# Shaping a minibinder for a cyanobacterial peptidase

Our target is the peptidase S1 and S6 chymotrypsin/Hap protein from Microcystis aeruginosa, possibly just one domain of it. The site combines its N-terminal segment, a largely nonpolar surface of strands and loops, and its C-terminal region.

Target sequence: MVASLEFSVVRIYKQRKNKDDKIEIVGAGFLISSEYLITCAHVVNESLGLVLTSAEKPTDIIECDFPIIASGASLEATVEVWYPVKFKSNDPQDIAILKLKDSVPSQAQPVSLITSKIYFRRS

The starting minibinder, 69 residues long: MAEYRSAKVEISGLVRPDGSRYSRITVERIRRRGRRERRTPVAELESDDEELVRLTADDLVHVLAFLDQ

Predicted complex (target, then binder):
Amino acid sequence: MVASLEFSVVRIYKQRKNKDDKIEIVGAGFLISSEYLITCAHVVNESLGLVLTSAEKPTDIIECDFPIIASGASLEATVEVWYPVKFKSNDPQDIAILKLKDSVPSQAQPVSLITSKIYFRRS
Amino acid sequence: MAEYRSAKVEISGLVRPDGSRYSRITVERIRRRGRRERRTPVAELESDDEELVRLTADDLVHVLAFLDQ
Repeated sequence: MVASLEFSVVRIYKQRKNKDDKIEIVGAGFLISSEYLITCAHVVNESLGLVLTSAEKPTDIIECDFPIIASGASLEATVEVWYPVKFKSNDPQDIAILKLKDSVPSQAQPVSLITSKIYFRRS
Repeated sequence: MAEYRSAKVEISGLVRPDGSRYSRITVERIRRRGRRERRTPVAELESDDEELVRLTADDLVHVLAFLDQ
């Protein structure tokens, strides 16, 4: 059974001063429950104009949307769990769990993937 | 016998009959026991937005490694 990612993928915005400012995308994220997203910590840091390896847990609002099912309907989130980039570590790293302040679109579905090892390949 | 589980994330460029282009991310689960290997598609994304596809695939590699712990 193949799960489509279109209902779980979000775009993470570059921080905006005003909601009318141009949207810039710095990375992606995925819905993992009704109110939580997962993304890379370096994506959050880039969103906030910080050094990608900044270790301090951000407290700023992170904006996002569901580009396929509700493009442009921006949502706000805050960092709930923070695993910054670490050198040579067995601990979790470069991950941020975000808590949404808004309800997800009705079509949104949490990602449902089971795997033990991942690698990337370009075709 | 140890069973290995891993996943493969791949981006493919595709063309519709009318000539328009789009991209597909595919995720396969790979299970290996001894000399036997089984590949099962588990997830996909199709989109005309090449930037979204690239950003999603990059994040998928990191995110899936974390969730697999």

At the outset, the binder's third strand pairs with the backbone of target A3 and L5, while its helix lies across target F30, I38 and their neighbours. Each step alters the parent sequence, meaning the best design so far. Every structure and binding effect here is computed, so however believable, none has been measured.

## 1. H62N

We begin with H62N, in the binder's helix, which is expected to help. The histidine only grazes target C40, D94 and I95, whereas asparagine hydrogen-bonds to the backbone of target Q93 and D94. Binder V61 loses its contact with target F120, but the new polar attachment probably outweighs that. N62 enters the parent sequence.

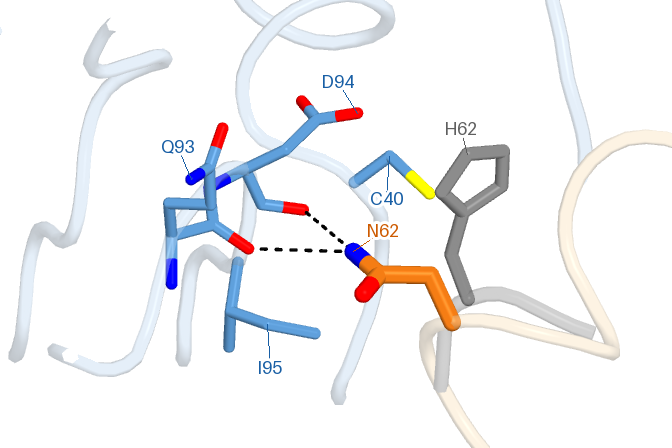
H62N beside target C40, Q93, D94 and I95, with the old side chain gray, the new one orange and target residues blue. In every panel, a dashed line is a polar contact in that particular model; the description keeps to bonds found in a majority of the models.

## 2. V63I

One residue along, V63I is predicted to be tolerated, with no real gain. Both side chains rest on target F30 and I38, and isoleucine trades target T39 for I95. Nearby, binder L67 gains target I114 while binder F66 loses target I38. Contacts seem to be redistributed more than improved, and we keep valine.

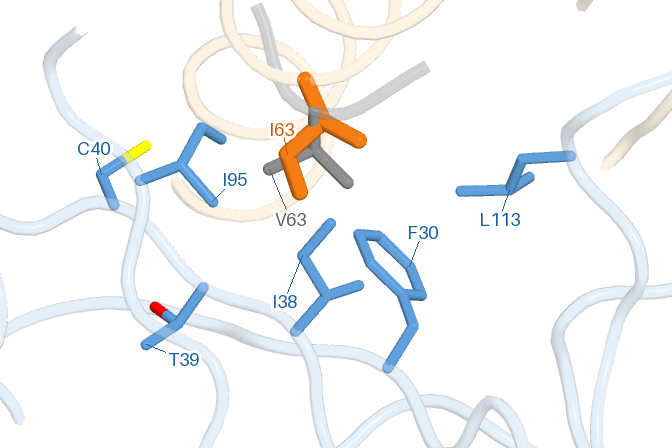
V63I with target F30, I38, T39, C40, I95 and L113.

## 3. L45M, L55M and T56A

Together, L45M, L55M and T56A give what is expected to be a stronger binder. On the third strand, methionine 45 keeps target L5 and E6 and also reaches target V9. In the helix, position 55 still meets target I25 and G27, and position 56 still meets target F30. Binder E46 gains a backbone hydrogen bond to target E6, while binder D59 loses its bond to target A28.

Flexible methionines and a smaller neighbour may fit this surface more comfortably, though we cannot separate their contributions. All three carry forward.

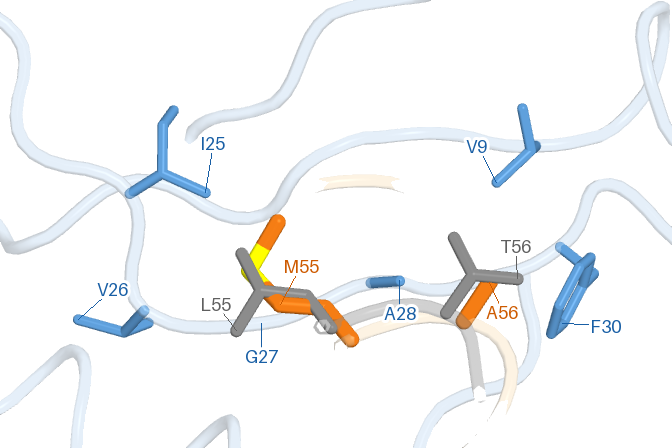
L55M and T56A with target V9, I25, V26, G27, A28 and F30.

## 4. S47V

With S47V, on the third strand, the design is far less likely to bind, by the model. Serine merely brushes target I68, and valine settles against it, which sounds attractive. But the binder also moves, and its L67 loses target I32. Perhaps the branched side chain fits only by displacing the binder, although these contacts hardly explain so large a penalty. Serine stays.

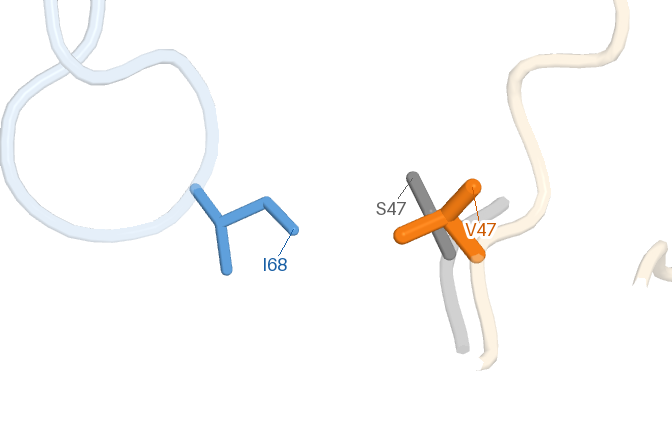
S47V next to target I68.

## 5. V61L

The helix substitution V61L is expected neither to help nor to hurt. In the current parent sequence, valine touches target F120; leucine finds no lasting partner. The binder repositions, its N62 gaining target C40 and its L67 losing target I32. The F120 contact therefore looks dispensable, but we retain valine.

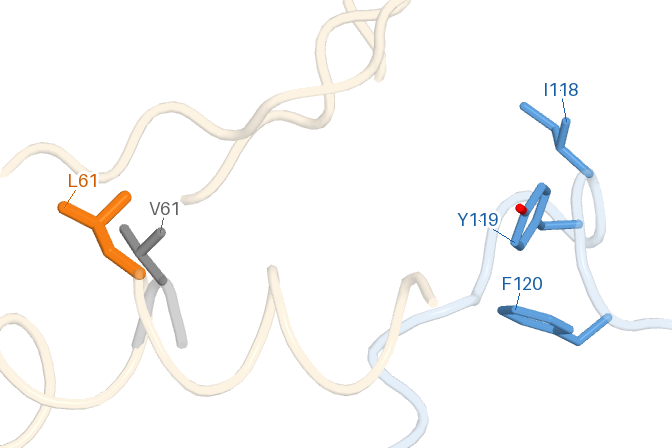
V61L near target I118, Y119 and F120.

## 6. Y4K

On the first strand, Y4K is predicted to be tolerated and no more. Neither tyrosine nor lysine consistently touches the target, which probably explains why exchanging an aromatic ring for a positive charge matters so little. The parent sequence is unchanged.

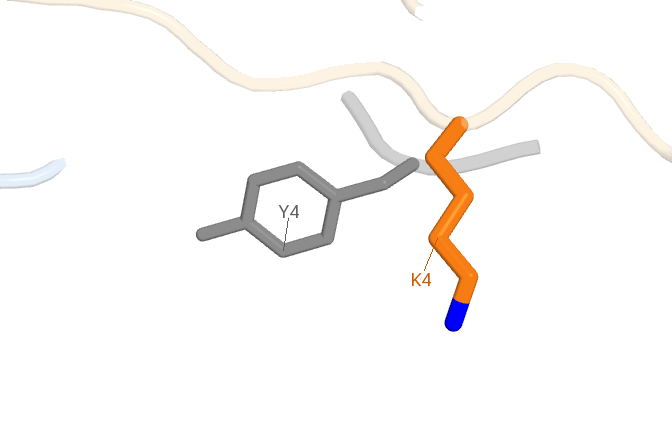
Y4K, with the old binder laid onto the new pose and no target residue close enough to draw.

## 7. V9K, M45Q and F66Q

The combination of V9K, M45Q and F66Q is predicted to be severely damaging. In the parent sequence, binder V9 meets target F120, binder M45 meets target L5, E6 and V9, and binder F66 lies among target I38, Y83 and I95. The variant cannot be placed reliably, so we have no new contacts to read. Making all these nonpolar side chains polar plausibly removes too much hydrophobic burial, but we cannot single one out. We discard the set.

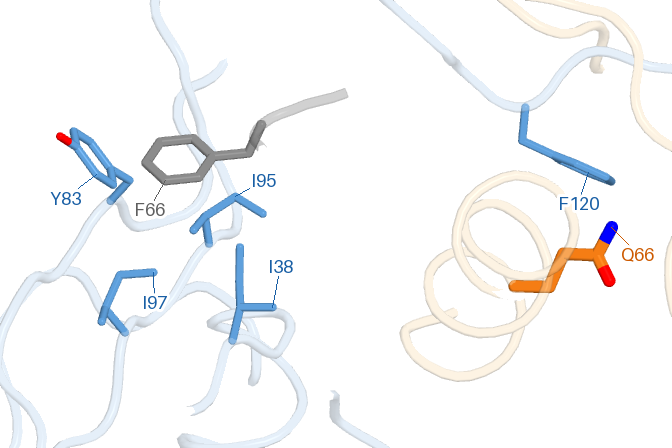
F66Q, with the variant laid onto the earlier design's pose, beside target I38, Y83, I95, I97 and F120.

## 8. Y4N, A43E and E44N

Combining Y4N, A43E and E44N is expected to hurt. Position 4 remains away from the target. Glutamate 43 keeps target L5, gives up target A3 and hydrogen-bonds to target S112. Asparagine 44 only skims the N-terminal segment, where E44 leaned on target V2 and paired with the backbone of target A3 and L5. The disrupted strand pairing may cost more than the new bonds return. None of these is kept.

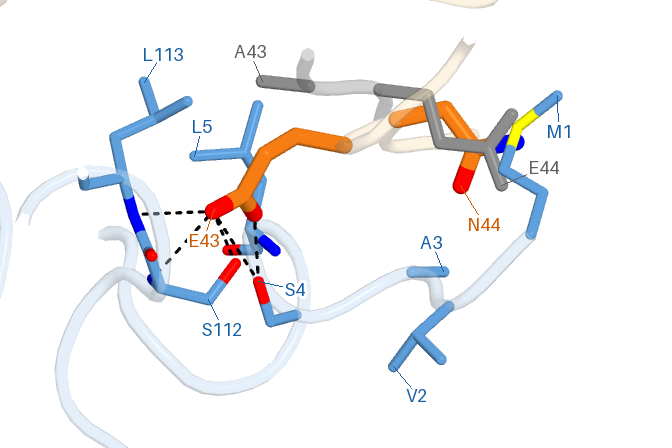
A43E and E44N with target M1 through L5, S112 and L113.

## 9. S6I

Back on the first strand, S6I leaves the design about as likely to bind, by the model. Serine touches target Y119, while isoleucine has no regular partner. Binder N62 gains target C40, and binder L67 loses target I32 and I38. The added hydrophobic bulk apparently finds no use, and we stay with serine.

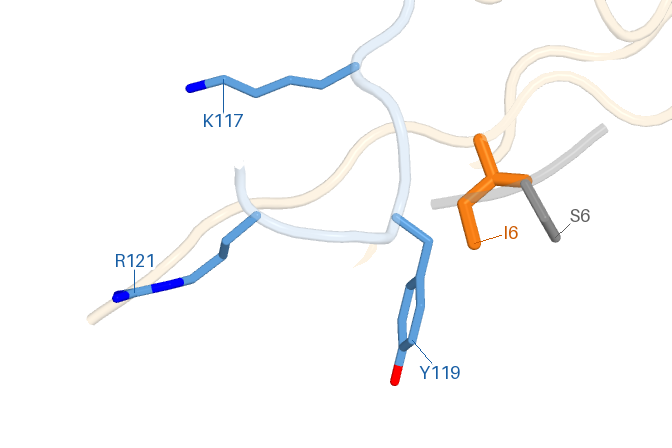
S6I near target K117, Y119 and R121.

## 10. R5I, A43R and A56E

With R5I, A43R and A56E, we get what is expected to be a much weaker binder. Previously, binder R5 hydrogen-bonded to target S116, binder A43 sat against target A3 and L5, and binder A56 against target F30. Now no trustworthy arrangement emerges. Large charged groups replacing alanines at nonpolar contacts are a reasonable suspect, though losing R5 could also matter. The parent sequence stands.

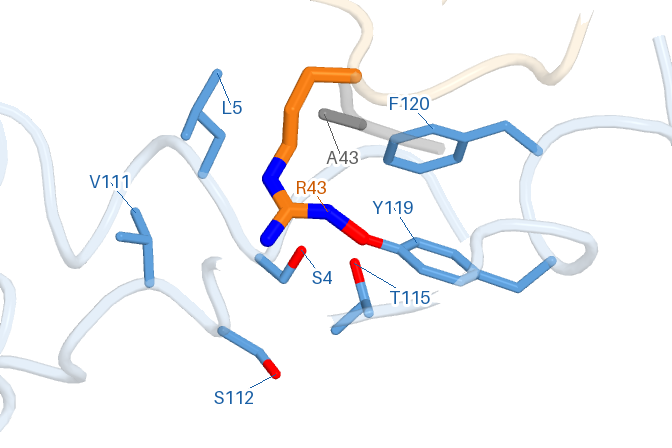
A43R with target S4, L5, V111, S112, T115, Y119 and F120.

## 11. A7H

A7H, on the first strand, is predicted to be advantageous. Alanine touches target I118 and pairs with the backbone of target Y119, yet histidine holds no stable contact at all. Instead, the binder settles differently. Its N62 gains target C40, its V63 gains target I114, and its L67 gains target K117, while its D59, L64 and F66 give up some packing.

Any benefit is presumably indirect, arising from the new fit against the target's C-terminal region. H7 joins the parent sequence.

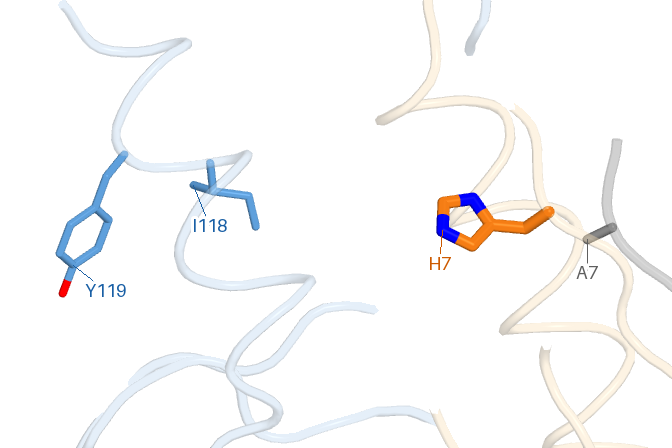
A7H beside target I118 and Y119.

## 12. V42T

On the third strand, V42T is expected to make little difference. Both residues pair with the backbone of target A3 and touch target L113. Threonine has nearly valine's shape and also suits a strand, which likely preserves the fit. We keep valine.

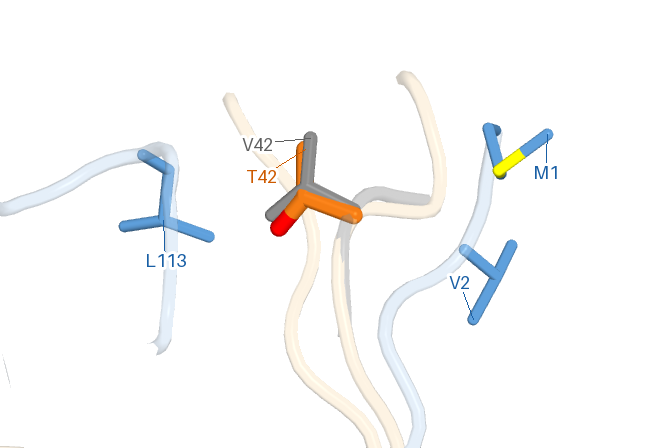
V42T with target M1, V2 and L113.

## 13. P41V, V42F and A56M

The trio P41V, V42F and A56M is predicted to be damaging. Positions 41 and 42 retain their partners, target V2, A3 and L113. Methionine 56 presses against target L5, V9 and F30, where alanine now makes only light contact. However, binder M45 loses target V9, binder L52 loses target I68, and binder V63 loses target I114. The added bulk may crowd out existing contacts, though no single substitution is isolated. All are dropped.

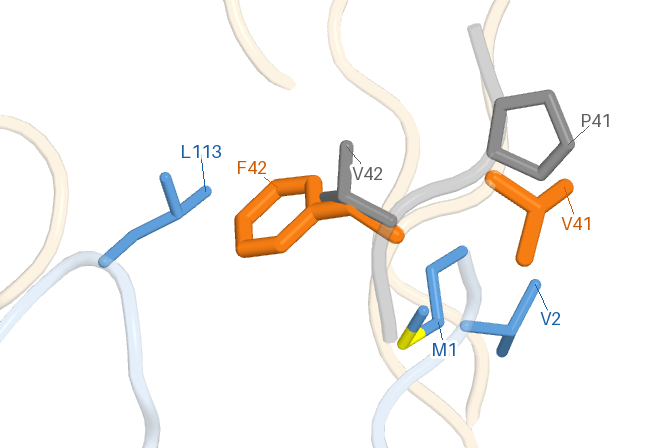
V42F and P41V with target M1, V2 and L113.

## 14. L64Y

In the helix, L64Y is predicted to be tolerated, without benefit. Leucine just reaches target L113, while tyrosine rests on target I114. There seems to be room for a ring but little reward for it, so leucine remains.

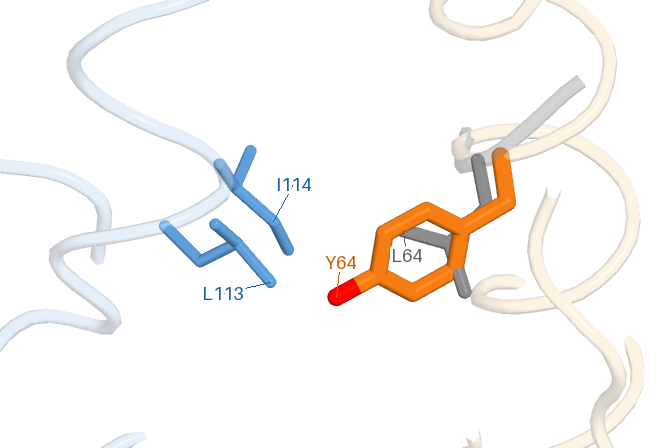
L64Y with target L113 and I114.

## 15. A43L, F66I and Q69L

Making A43L, F66I and Q69L together is expected to hurt badly. Position 43 leaves target A3 and L5 and only grazes target S112, L113 and I114. Isoleucine 66 touches target I38 and I95, but lacks the phenylalanine's contacts with target Y83 and P92 and its backbone bond to target R121. Position 69, at the binder's tip, also loses target P92.

The binder moves, and its V42 pairs with target I114 in place of A3, while its E44 loses the bond to target L5. Nonpolar character alone apparently cannot make up for shape. We reject the set.

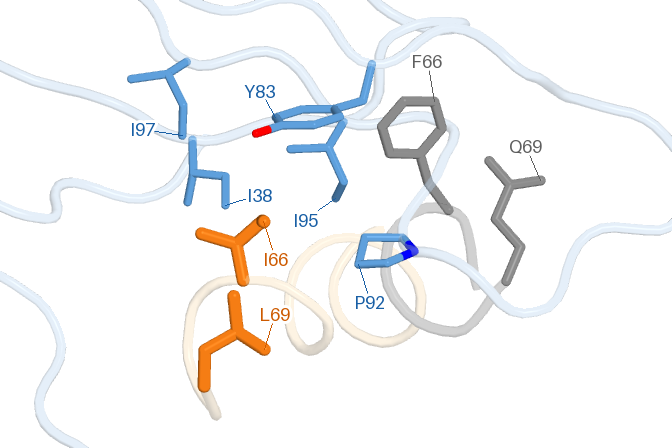
F66I and Q69L, with the old binder laid onto the new pose, beside target I38, Y83, P92, I95 and I97.

## 16. D59L

After D59L, in the helix, binding is about equally likely, by the model. Aspartate touches target A28 and F30 and hydrogen-bonds to the backbone of target C40. Leucine forfeits that bond but extends its packing to target G29 and T39. The two effects may cancel, and aspartate stays.

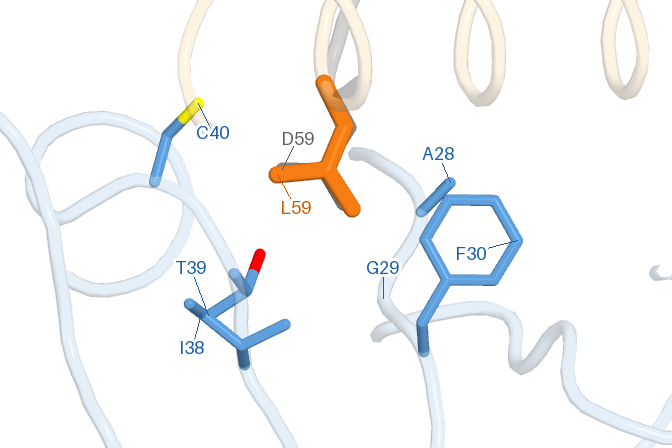
D59L with target A28, G29, F30, I38, T39 and C40.

## 17. A43S

A43S, on the third strand, yields what is expected to be a weaker binder. Alanine touches target A3 and L5; serine keeps only L5. Its hydroxyl probably sits poorly in this snug, nonpolar spot. Here position 43 changes alone, supporting our suspicion that it contributed to the earlier losses. Alanine is retained.

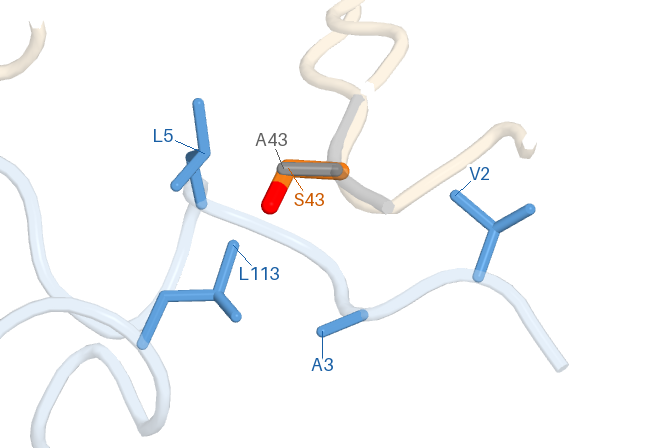
A43S with target V2, A3, L5 and L113.

## 18. N62R

N62R is predicted to be tolerated, with no clear advantage. Asparagine touches target C40 and bonds to the backbone of target D94. Arginine keeps C40, lies against target D94 and bonds to the backbone of target Q93. Either seems able to donate a hydrogen bond to this loop, and we keep asparagine.

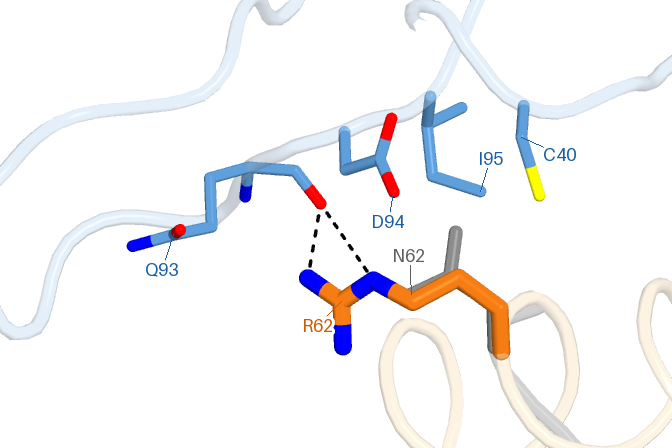
N62R with target C40, Q93, D94 and I95.

## What this target wants

The best design comes from step 11 and carries A7H, L45M, L55M, T56A and H62N. It is expected to be a much stronger binder than the starting design, and its interface is modelled with confidence.

Its sequence: MAEYRSHKVEISGLVRPDGSRYSRITVERIRRRGRRERRTPVAEMESDDEELVRMAADDLVNVLAFLDQ

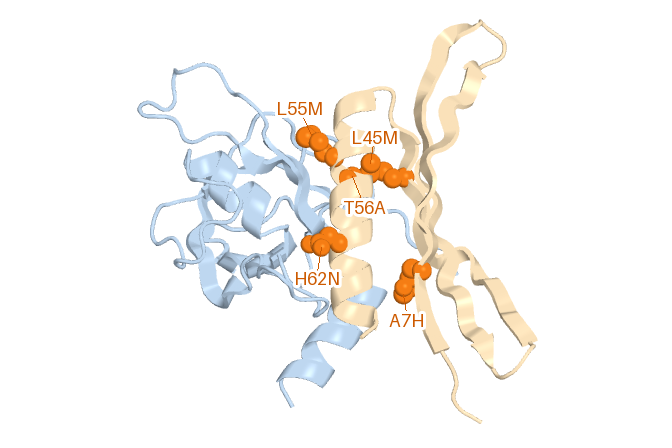
The whole final complex, with the target pale blue, the binder pale orange and side chains that differ from the start as orange spheres.

The predictions favor a binder strand, positions 41 to 45, paired with the backbone of target A3 and L5 through binder V42 and E44. Position 42 accepts valine or threonine, while position 43 does best as a small, nonpolar alanine. Methionines at 45 and 55 with alanine at 56 are favored as a group.

Along the helix, the predictions favor nonpolar coverage: binder L52 on target P67 and I68, binder L60 on target L5 and F30, valine or isoleucine at 63 against target I38, and binder L67 on target I114. Aromatic F66, against target Y83, P92 and I95, looks worth preserving, although it was only changed in combinations. Position 62 suits a hydrogen-bond donor that reaches the backbone of target Q93 or D94, and position 59 takes aspartate or leucine. Histidine at 7 is favored, apparently through the overall fit.

The things to avoid, by these predictions, are valine at 47, polar or bulky residues at 43, combinations that make nonpolar contacts polar or charged, and changes that disturb the pairing with the target's N-terminal segment.